The target was large ribosomal subunit protein bL21 from Deinococcus geothermalis. Its site consisted of beta strands carrying both hydrophobic and polar side chains, next to a loop that ran into a short acidic helix.

Target sequence: MFAIIQSGGKQYRVQEGDVVRVETLKGEAGDKLELKPILVGGNDTLLGDEAARFTVNAEIVEHGLGKKIYIRKYKSGIQYRRRNGHRQPYTAIRITSIA

The starting design was a 76-residue minibinder: DQERPKISLEEFIEAIKILADIINDPDTEVPPSTLLEITRDVIRRAERQFSPEVREYLLRKLRKLEEEAERKLRQQ

The predicted pose of the binder on its target:
Amino acid sequence: MFAIIQSGGKQYRVQEGDVVRVETLKGEAGDKLELKPILVGGNDTLLGDEAARFTVNAEIVEHGLGKKIYIRKYKSGIQYRRRNGHRQPYTAIRITSIA
Amino acid sequence: DQERPKISLEEFIEAIKILADIINDPDTEVPPSTLLEITRDVIRRAERQFSPEVREYLLRKLRKLEEEAERKLRQQ
Repeated sequence: MFAIIQSGGKQYRVQEGDVVRVETLKGEAGDKLELKPILVGGNDTLLGDEAARFTVNAEIVEHGLGKKIYIRKYKSGIQYRRRNGHRQPYTAIRITSIA
Repeated sequence: DQERPKISLEEFIEAIKILADIINDPDTEVPPSTLLEITRDVIRRAERQFSPEVREYLLRKLRKLEEEAERKLRQQ
């Protein structure tokens, strides 16, 4: 059984026991979260009110920085390349139950 | 036959819209294989639950989503 959740403008496929890196969330490690699934899958796909009966329980594991990405900017028709190293912040959550 | 209660046509159409938004989102973290599995399950439900006229309308949309999910899976 899996669920699809939406967090920070992205959708994630999650199962019990997963640790998922999502867009940053407020809170500290150990804080518990209750998320509502968009849908629940497995043998059958559960939709709408069927999925709404489920709760995805999770716990914040850590906040961290991901892999570096480079951001480029162009100025006034002159191609002026300046690469700034940027690590994408994330919150890791552990899925404790889907029920 | 499944004993699961039927969902309304309105809920089904909303589910199709949600599925389409996810499939067409280049930033989604949902694997293409999962999107394909979900789409095929929804197709199966439409075939079982709705009259031929309603079914045909829904399947036109769902078959396009299935093709898109298959394309994404092949591009991995």

Every structure and binding outcome described here was computed, not measured. The binder met the target with its first two helices, the loop between them and its N-terminal tail. Each candidate added binder mutations to the baseline, meaning the best design so far. Residues belong to the binder unless identified as the target's.

The first candidate, D41->Y with R45->W, was a far poorer predicted binder than the start. In helix 2, tyrosine traded aspartate's contacts with target T45 for a hydrogen bond to that residue's backbone and contacts with target D44. Tryptophan found no stable partner, giving up arginine's hydrogen bond to the target T45 backbone and salt bridge to target E50. Two aromatics may have been too bulky for this polar stretch.

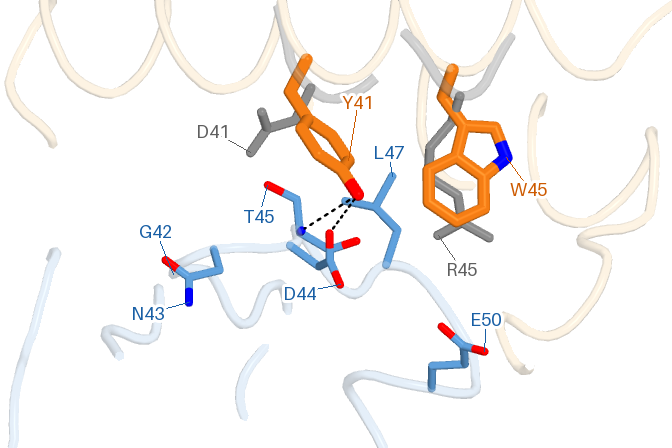
D41->Y and R45->W near target D44, T45 and E50, with old side chains gray, new ones orange and target residues blue. These views use one predicted model apiece and draw its polar contacts as dashes; some don't hold up in repeat predictions, and the text doesn't count them.

Q2->L with V30->F was computed to be strongly unfavorable. Q2, in the tail, had no lasting target contact, whereas V30, in the connecting loop, had nestled against target I4, Q11 and Y12. The candidate could not be placed confidently, so crowding by the phenyl ring was only a plausible explanation.

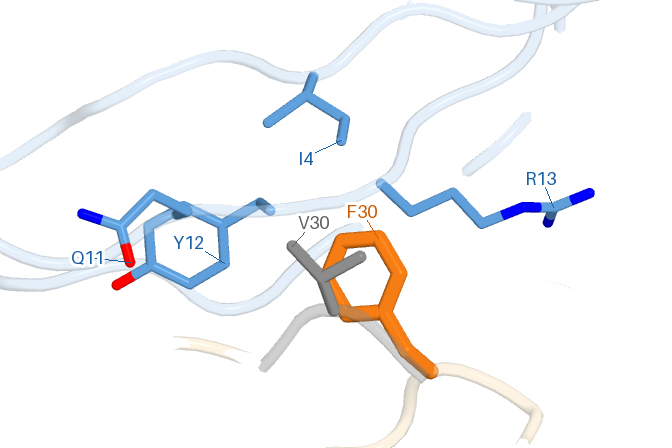
V30->F beside target I4, Q11, Y12 and R13.

Pairing E29->G with V30->F also left predicted affinity far lower, with no reliable binding geometry. E29 had rested on target Y12 and formed a backbone hydrogen bond with target Q11. Glycine can still make such a bond, but its flexibility may have loosened the loop.

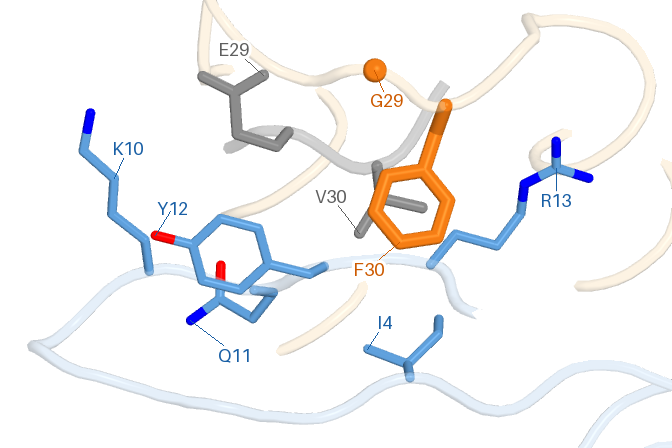
E29->G and V30->F along target K10, Q11 and Y12.

T28->V plus D41->A gave a much poorer predicted binder whose position on the target was uncertain. Loop residue T28 had hydrogen-bonded to target Q11, and D41 to target T45. Neither replacement side chain can hydrogen-bond, which may have weakened both anchor points at once.

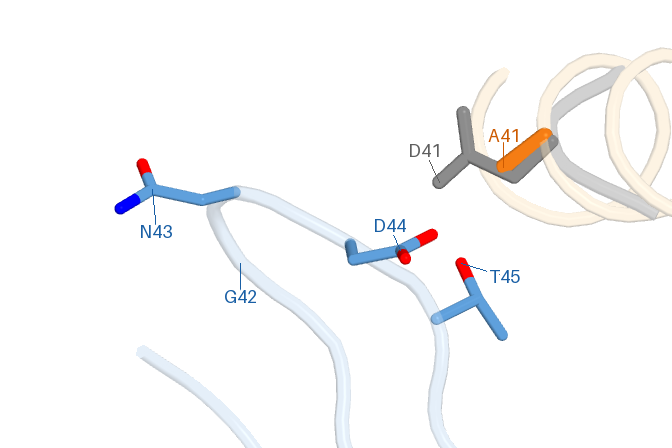
D41->A near target D44 and T45.

With I7->H and V30->L, predicted affinity was again far lower. I7 had laid the tail against target L47 and E50. Histidine is more polar, and leucine reaches farther than valine, but no dependable complex emerged to show which mattered.

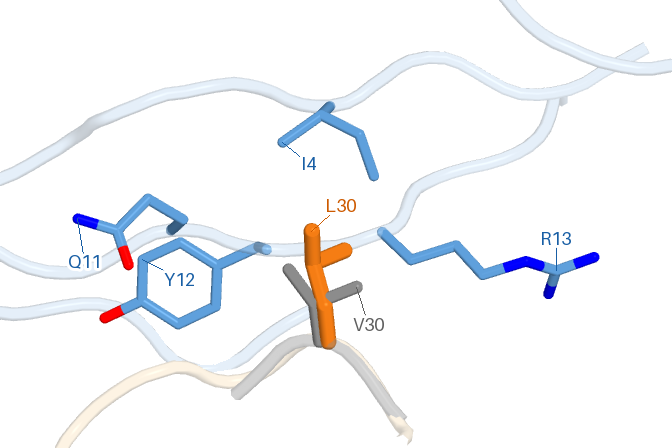
V30->L near target I4, Q11 and Y12, with the variant overlaid on the earlier design's pose.

I22->L with V30->Y was computed to be highly unfavorable and gave no convincing placement. I22, in helix 1, had leaned on target Q11, as had V30. Reshaping one and greatly enlarging the other probably spoiled their shared fit.

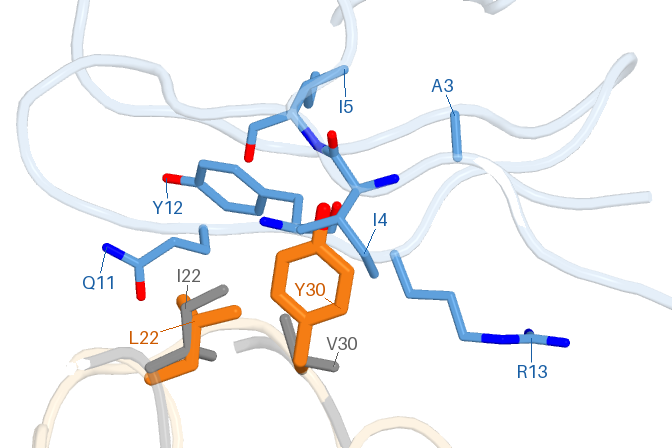
I22->L and V30->Y near target I4 and Q11, with the variant overlaid on the earlier design's pose.

The candidate carrying E11->R and V30->L was a far poorer predicted binder. In helix 1, arginine replaced a like-charge approach and a backbone hydrogen bond to target D49 with a salt bridge. Leucine kept valine's partners and reached target R13 too. However, neighboring E29 lost its hold on target Q11 and Y12, suggesting that the larger residue displaced the loop.

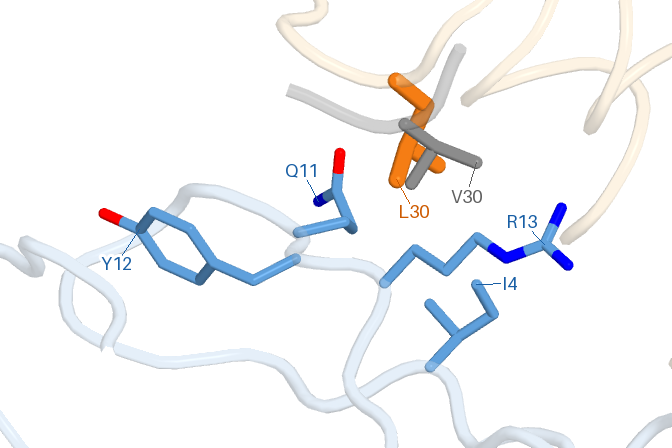
V30->L against target I4, Q11, Y12 and R13.

Q2->Y with A15->G was computed to be favorable and became the baseline. Tyrosine stayed off the target, and glycine in helix 1 only grazed target L47, which alanine had contacted. Meanwhile I22 reached target I38, and V42 reached target T45. Removing the methyl group may have let the helices settle differently, though neither mutation was tested alone.

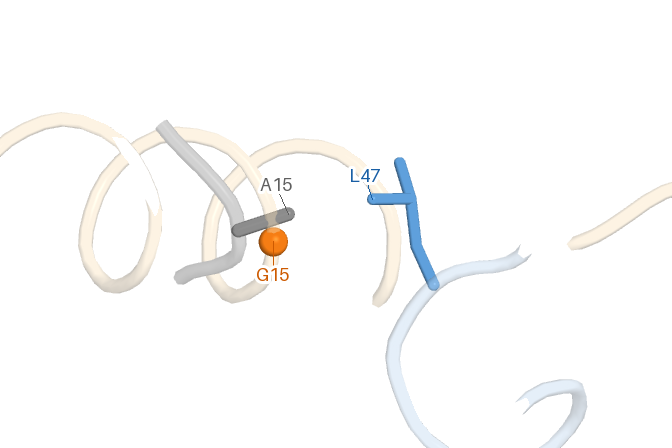
A15->G beside target L47.

Predicted affinity was lower for I7->T with E37->K. Threonine abandoned isoleucine's packing against target L47 and E50. In helix 2, lysine hydrogen-bonded to the backbone of target G42, which glutamate had only brushed. That bond apparently did not make up for the lost packing.

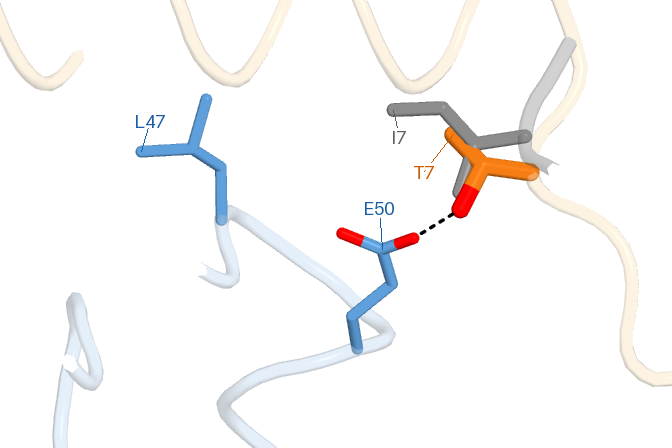
I7->T near target L47 and E50.

I18->V with I22->S made a much poorer predicted binder. Valine in helix 1 preserved the contact with target I38, but serine exchanged packing on target Q11 and I38 for a hydrogen bond to that glutamine. V30 also lost its backbone hydrogen bond to target Q11. Shrinking both isoleucines probably left the patch underfilled.

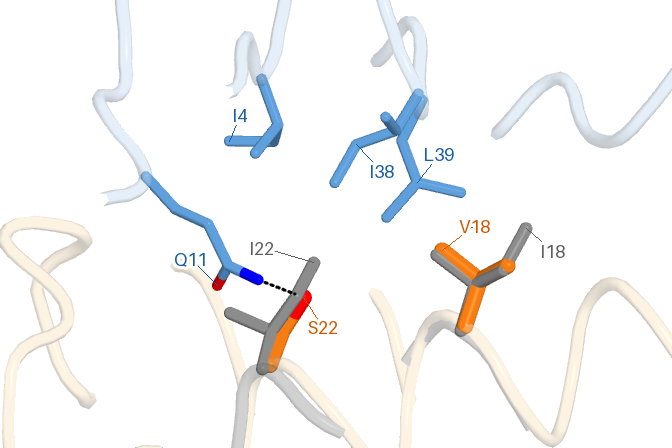
I18->V and I22->S near target Q11 and I38.

D41->T with V42->L raised predicted affinity, and this candidate became the baseline, retaining Y2 and G15. Threonine kept the hydrogen bond to target T45 and added packing against target D44, while removing a negative charge beside that aspartate. Leucine covered target T45 and L47 as valine had, perhaps more fully. Either or both could have accounted for the gain.

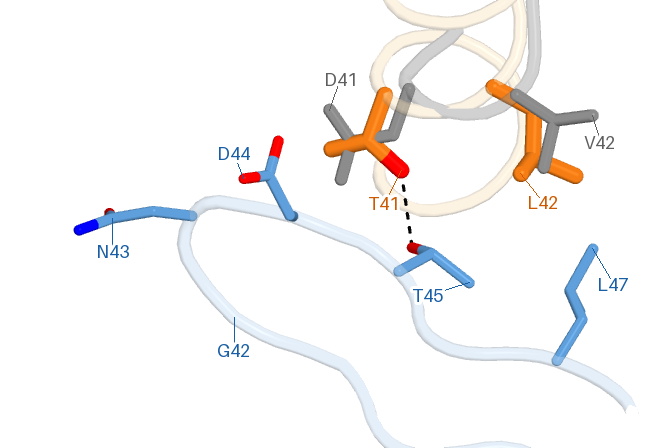
D41->T and V42->L against target D44, T45 and L47.

I22->Q with D27->R was computed to be strongly unfavorable. Glutamine gave up the packing on target Q11 and only skimmed target I4, I38 and L39, a surface likely better suited to a nonpolar residue. Arginine in the loop gained a hydrogen bond to the target G9 backbone but lay against the similarly charged target K10.

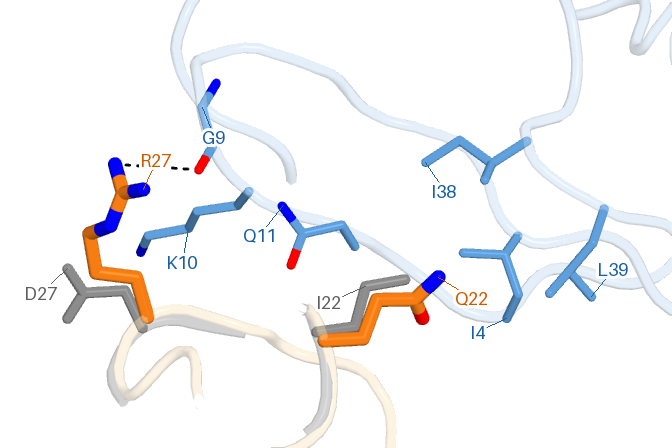
I22->Q and D27->R near target I4, G9, K10 and Q11.

D27->Y with R45->Q left predicted affinity about unchanged, so the baseline stayed. Tyrosine, like aspartate, hardly engaged target K10. Glutamine lost the salt bridge to target E50, but kept the hydrogen bond to the target T45 backbone and packed against target D44 and T45. The salt bridge thus seemed dispensable here.

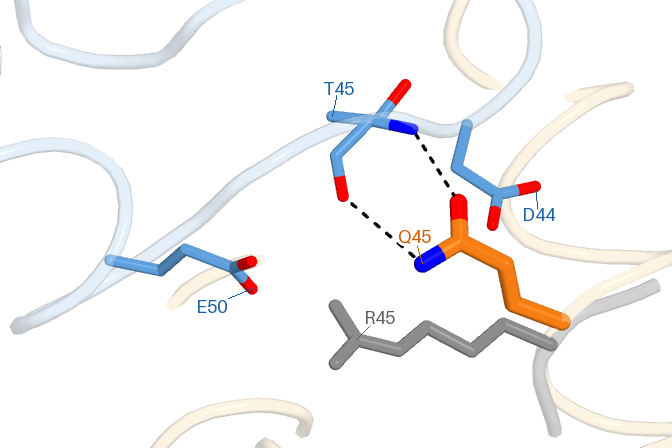
R45->Q near target D44, T45 and E50.

For D25->Y with R45->N, predicted affinity was far lower. Tyrosine in the loop gained packing on target G9 and K10 and a hydrogen bond to the glycine's backbone. Asparagine bonded to target D44 instead of target T45 and E50. It may have been too short for the backbone bond that arginine and glutamine made, although the tyrosine could also have contributed.

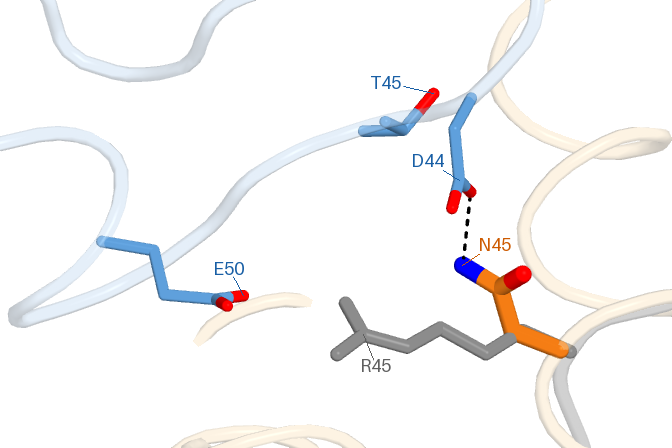
R45->N near target D44, T45 and E50.

V30->I with L42->D was a far poorer predicted binder, with no trustworthy placement. Isoleucine added bulk where valine had fitted against target I4, Q11 and Y12. Aspartate put a charge where leucine had covered target T45 and L47, a likely penalty on a partly hydrophobic patch.

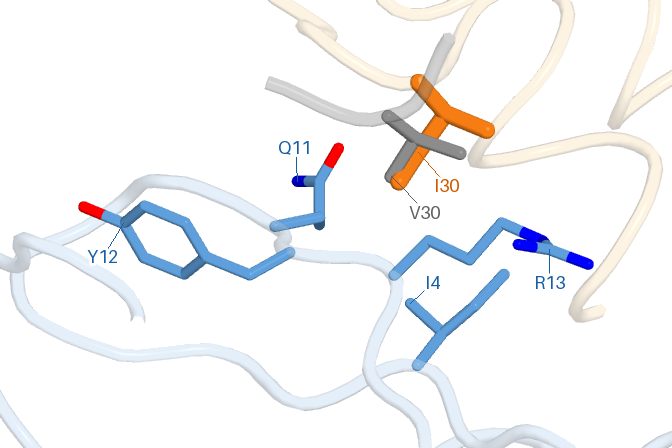
V30->I beside target I4, Q11 and Y12.

E11->K with T34->D was computed to be unfavorable. Lysine scarcely reached target D49, losing glutamate's packing and hydrogen bond to its backbone. In helix 2, aspartate formed a salt bridge with target R13 but lost threonine's packing on target F2, which E37 also left. Charge pairing apparently could not replace those contacts.

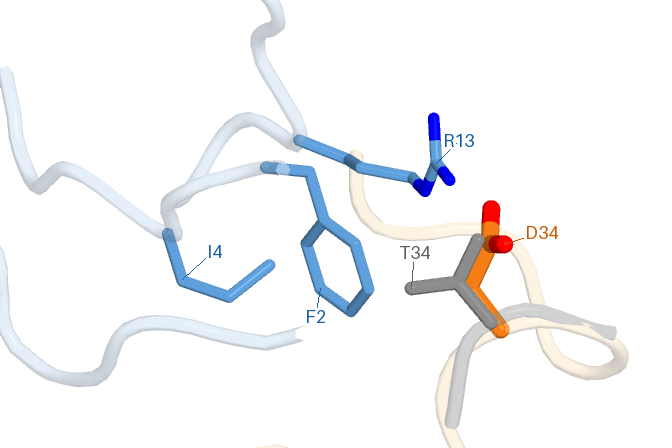
T34->D near target F2 and R13.

F12->L with E29->Q lowered predicted affinity. In helix 1, a marginal contact with target L47 disappeared. Glutamine retained the packing on target Y12 and backbone bond to target Q11, but could not keep glutamate's salt bridge to target K10. R48 also lost its salt bridge to target D44, so weaker electrostatics was one possible cause.

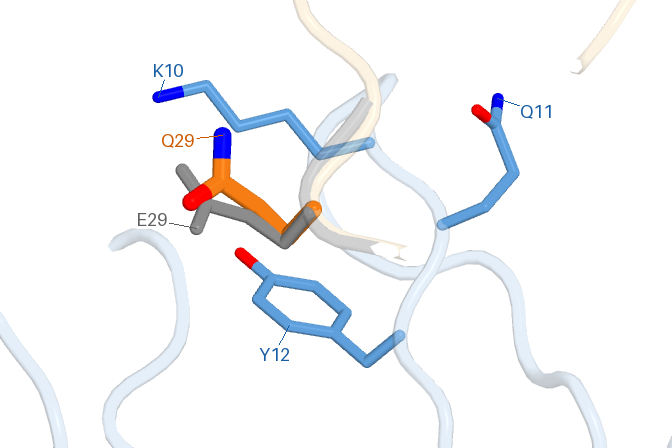
E29->Q beside target K10, Q11 and Y12.

K6->R with T41->V gave a poorer predicted binder. Arginine in the tail made only glancing contact with target E50. Valine, nearly threonine's shape, packed against target D44 and T45 but could not hydrogen-bond, suggesting that the hydroxyl mattered. More distant contacts with target F2 and D49 slipped too.

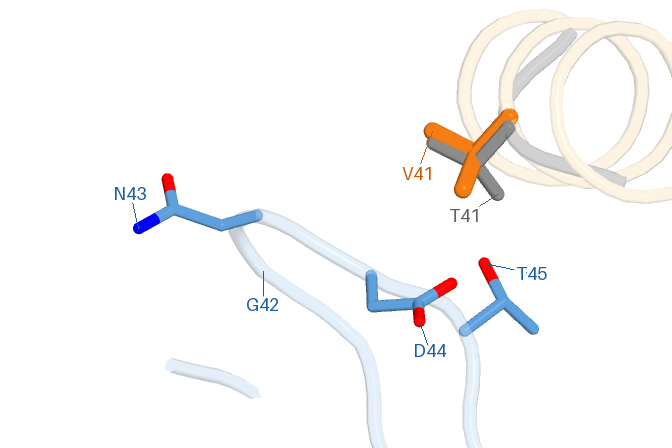
T41->V against target D44 and T45.

E37->T with L42->H was computed to be very unfavorable. Threonine lost glutamate's contact with target F2. Histidine still touched target T45 and L47, but I7 came off target L47 and I38 came off target I4. The polar ring may have disturbed the surrounding hydrophobic packing.

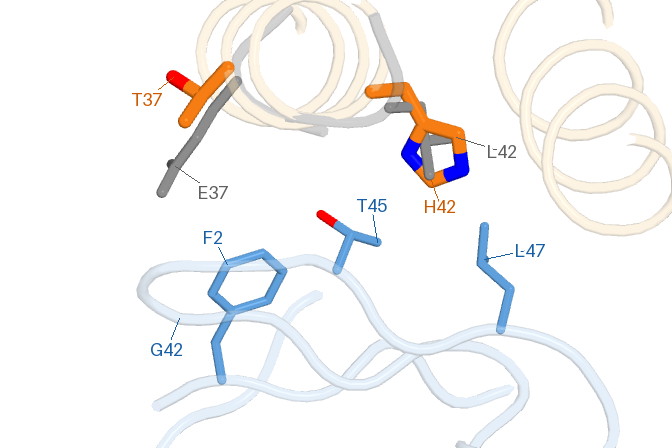
E37->T and L42->H near target F2, T45 and L47.

The best design overall carried Q2->Y, A15->G, D41->T and V42->L. It was a far better predicted binder than the start, with a confidently modelled interface.

Final sequence: DYERPKISLEEFIEGIKILADIINDPDTEVPPSTLLEITRTLIRRAERQFSPEVREYLLRKLRKLEEEAERKLRQQ

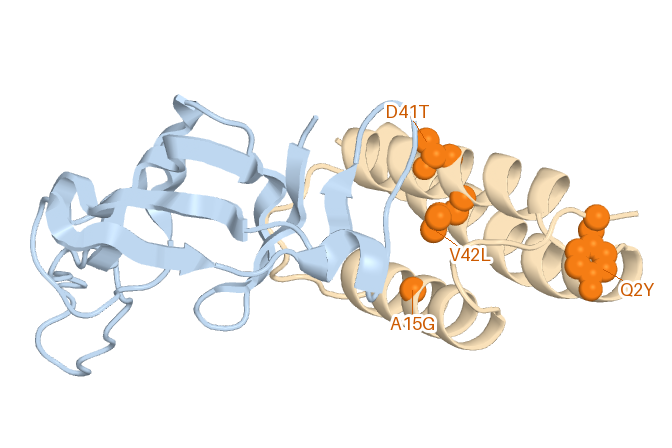
The final complex, with the target pale blue, the binder pale orange and side chains that differ from the start shown as orange spheres.

On the target's strands, the predictions favored a closely fitted binder loop: T28 hydrogen-bonding to target Q11, E29 pairing with target K10, and a small valine at 30, with the backbones of 29 and 30 bonded to target Q11. Around it, I22 packed on target Q11, T34 bridged target F2 and R13, and I38 covered target F2, I4 and L39.

Along the target's loop and helix, they favored aliphatic residues at binder positions 7 and 42 over target L47, with glycine accommodated at 15. They also favored a compact, neutral hydrogen-bonding residue at 41 and a long polar one, arginine or glutamine, at 45 to reach the target T45 backbone.

Because mutations came in pairs, the cautions remained inferences. The predictions argued against anything larger than valine at 30, polar replacements at 7, 22 or 42, and aromatics at 41 and 45 together. They also discouraged trading an existing fit for an apparent charge match, as at binder positions 11 and 34.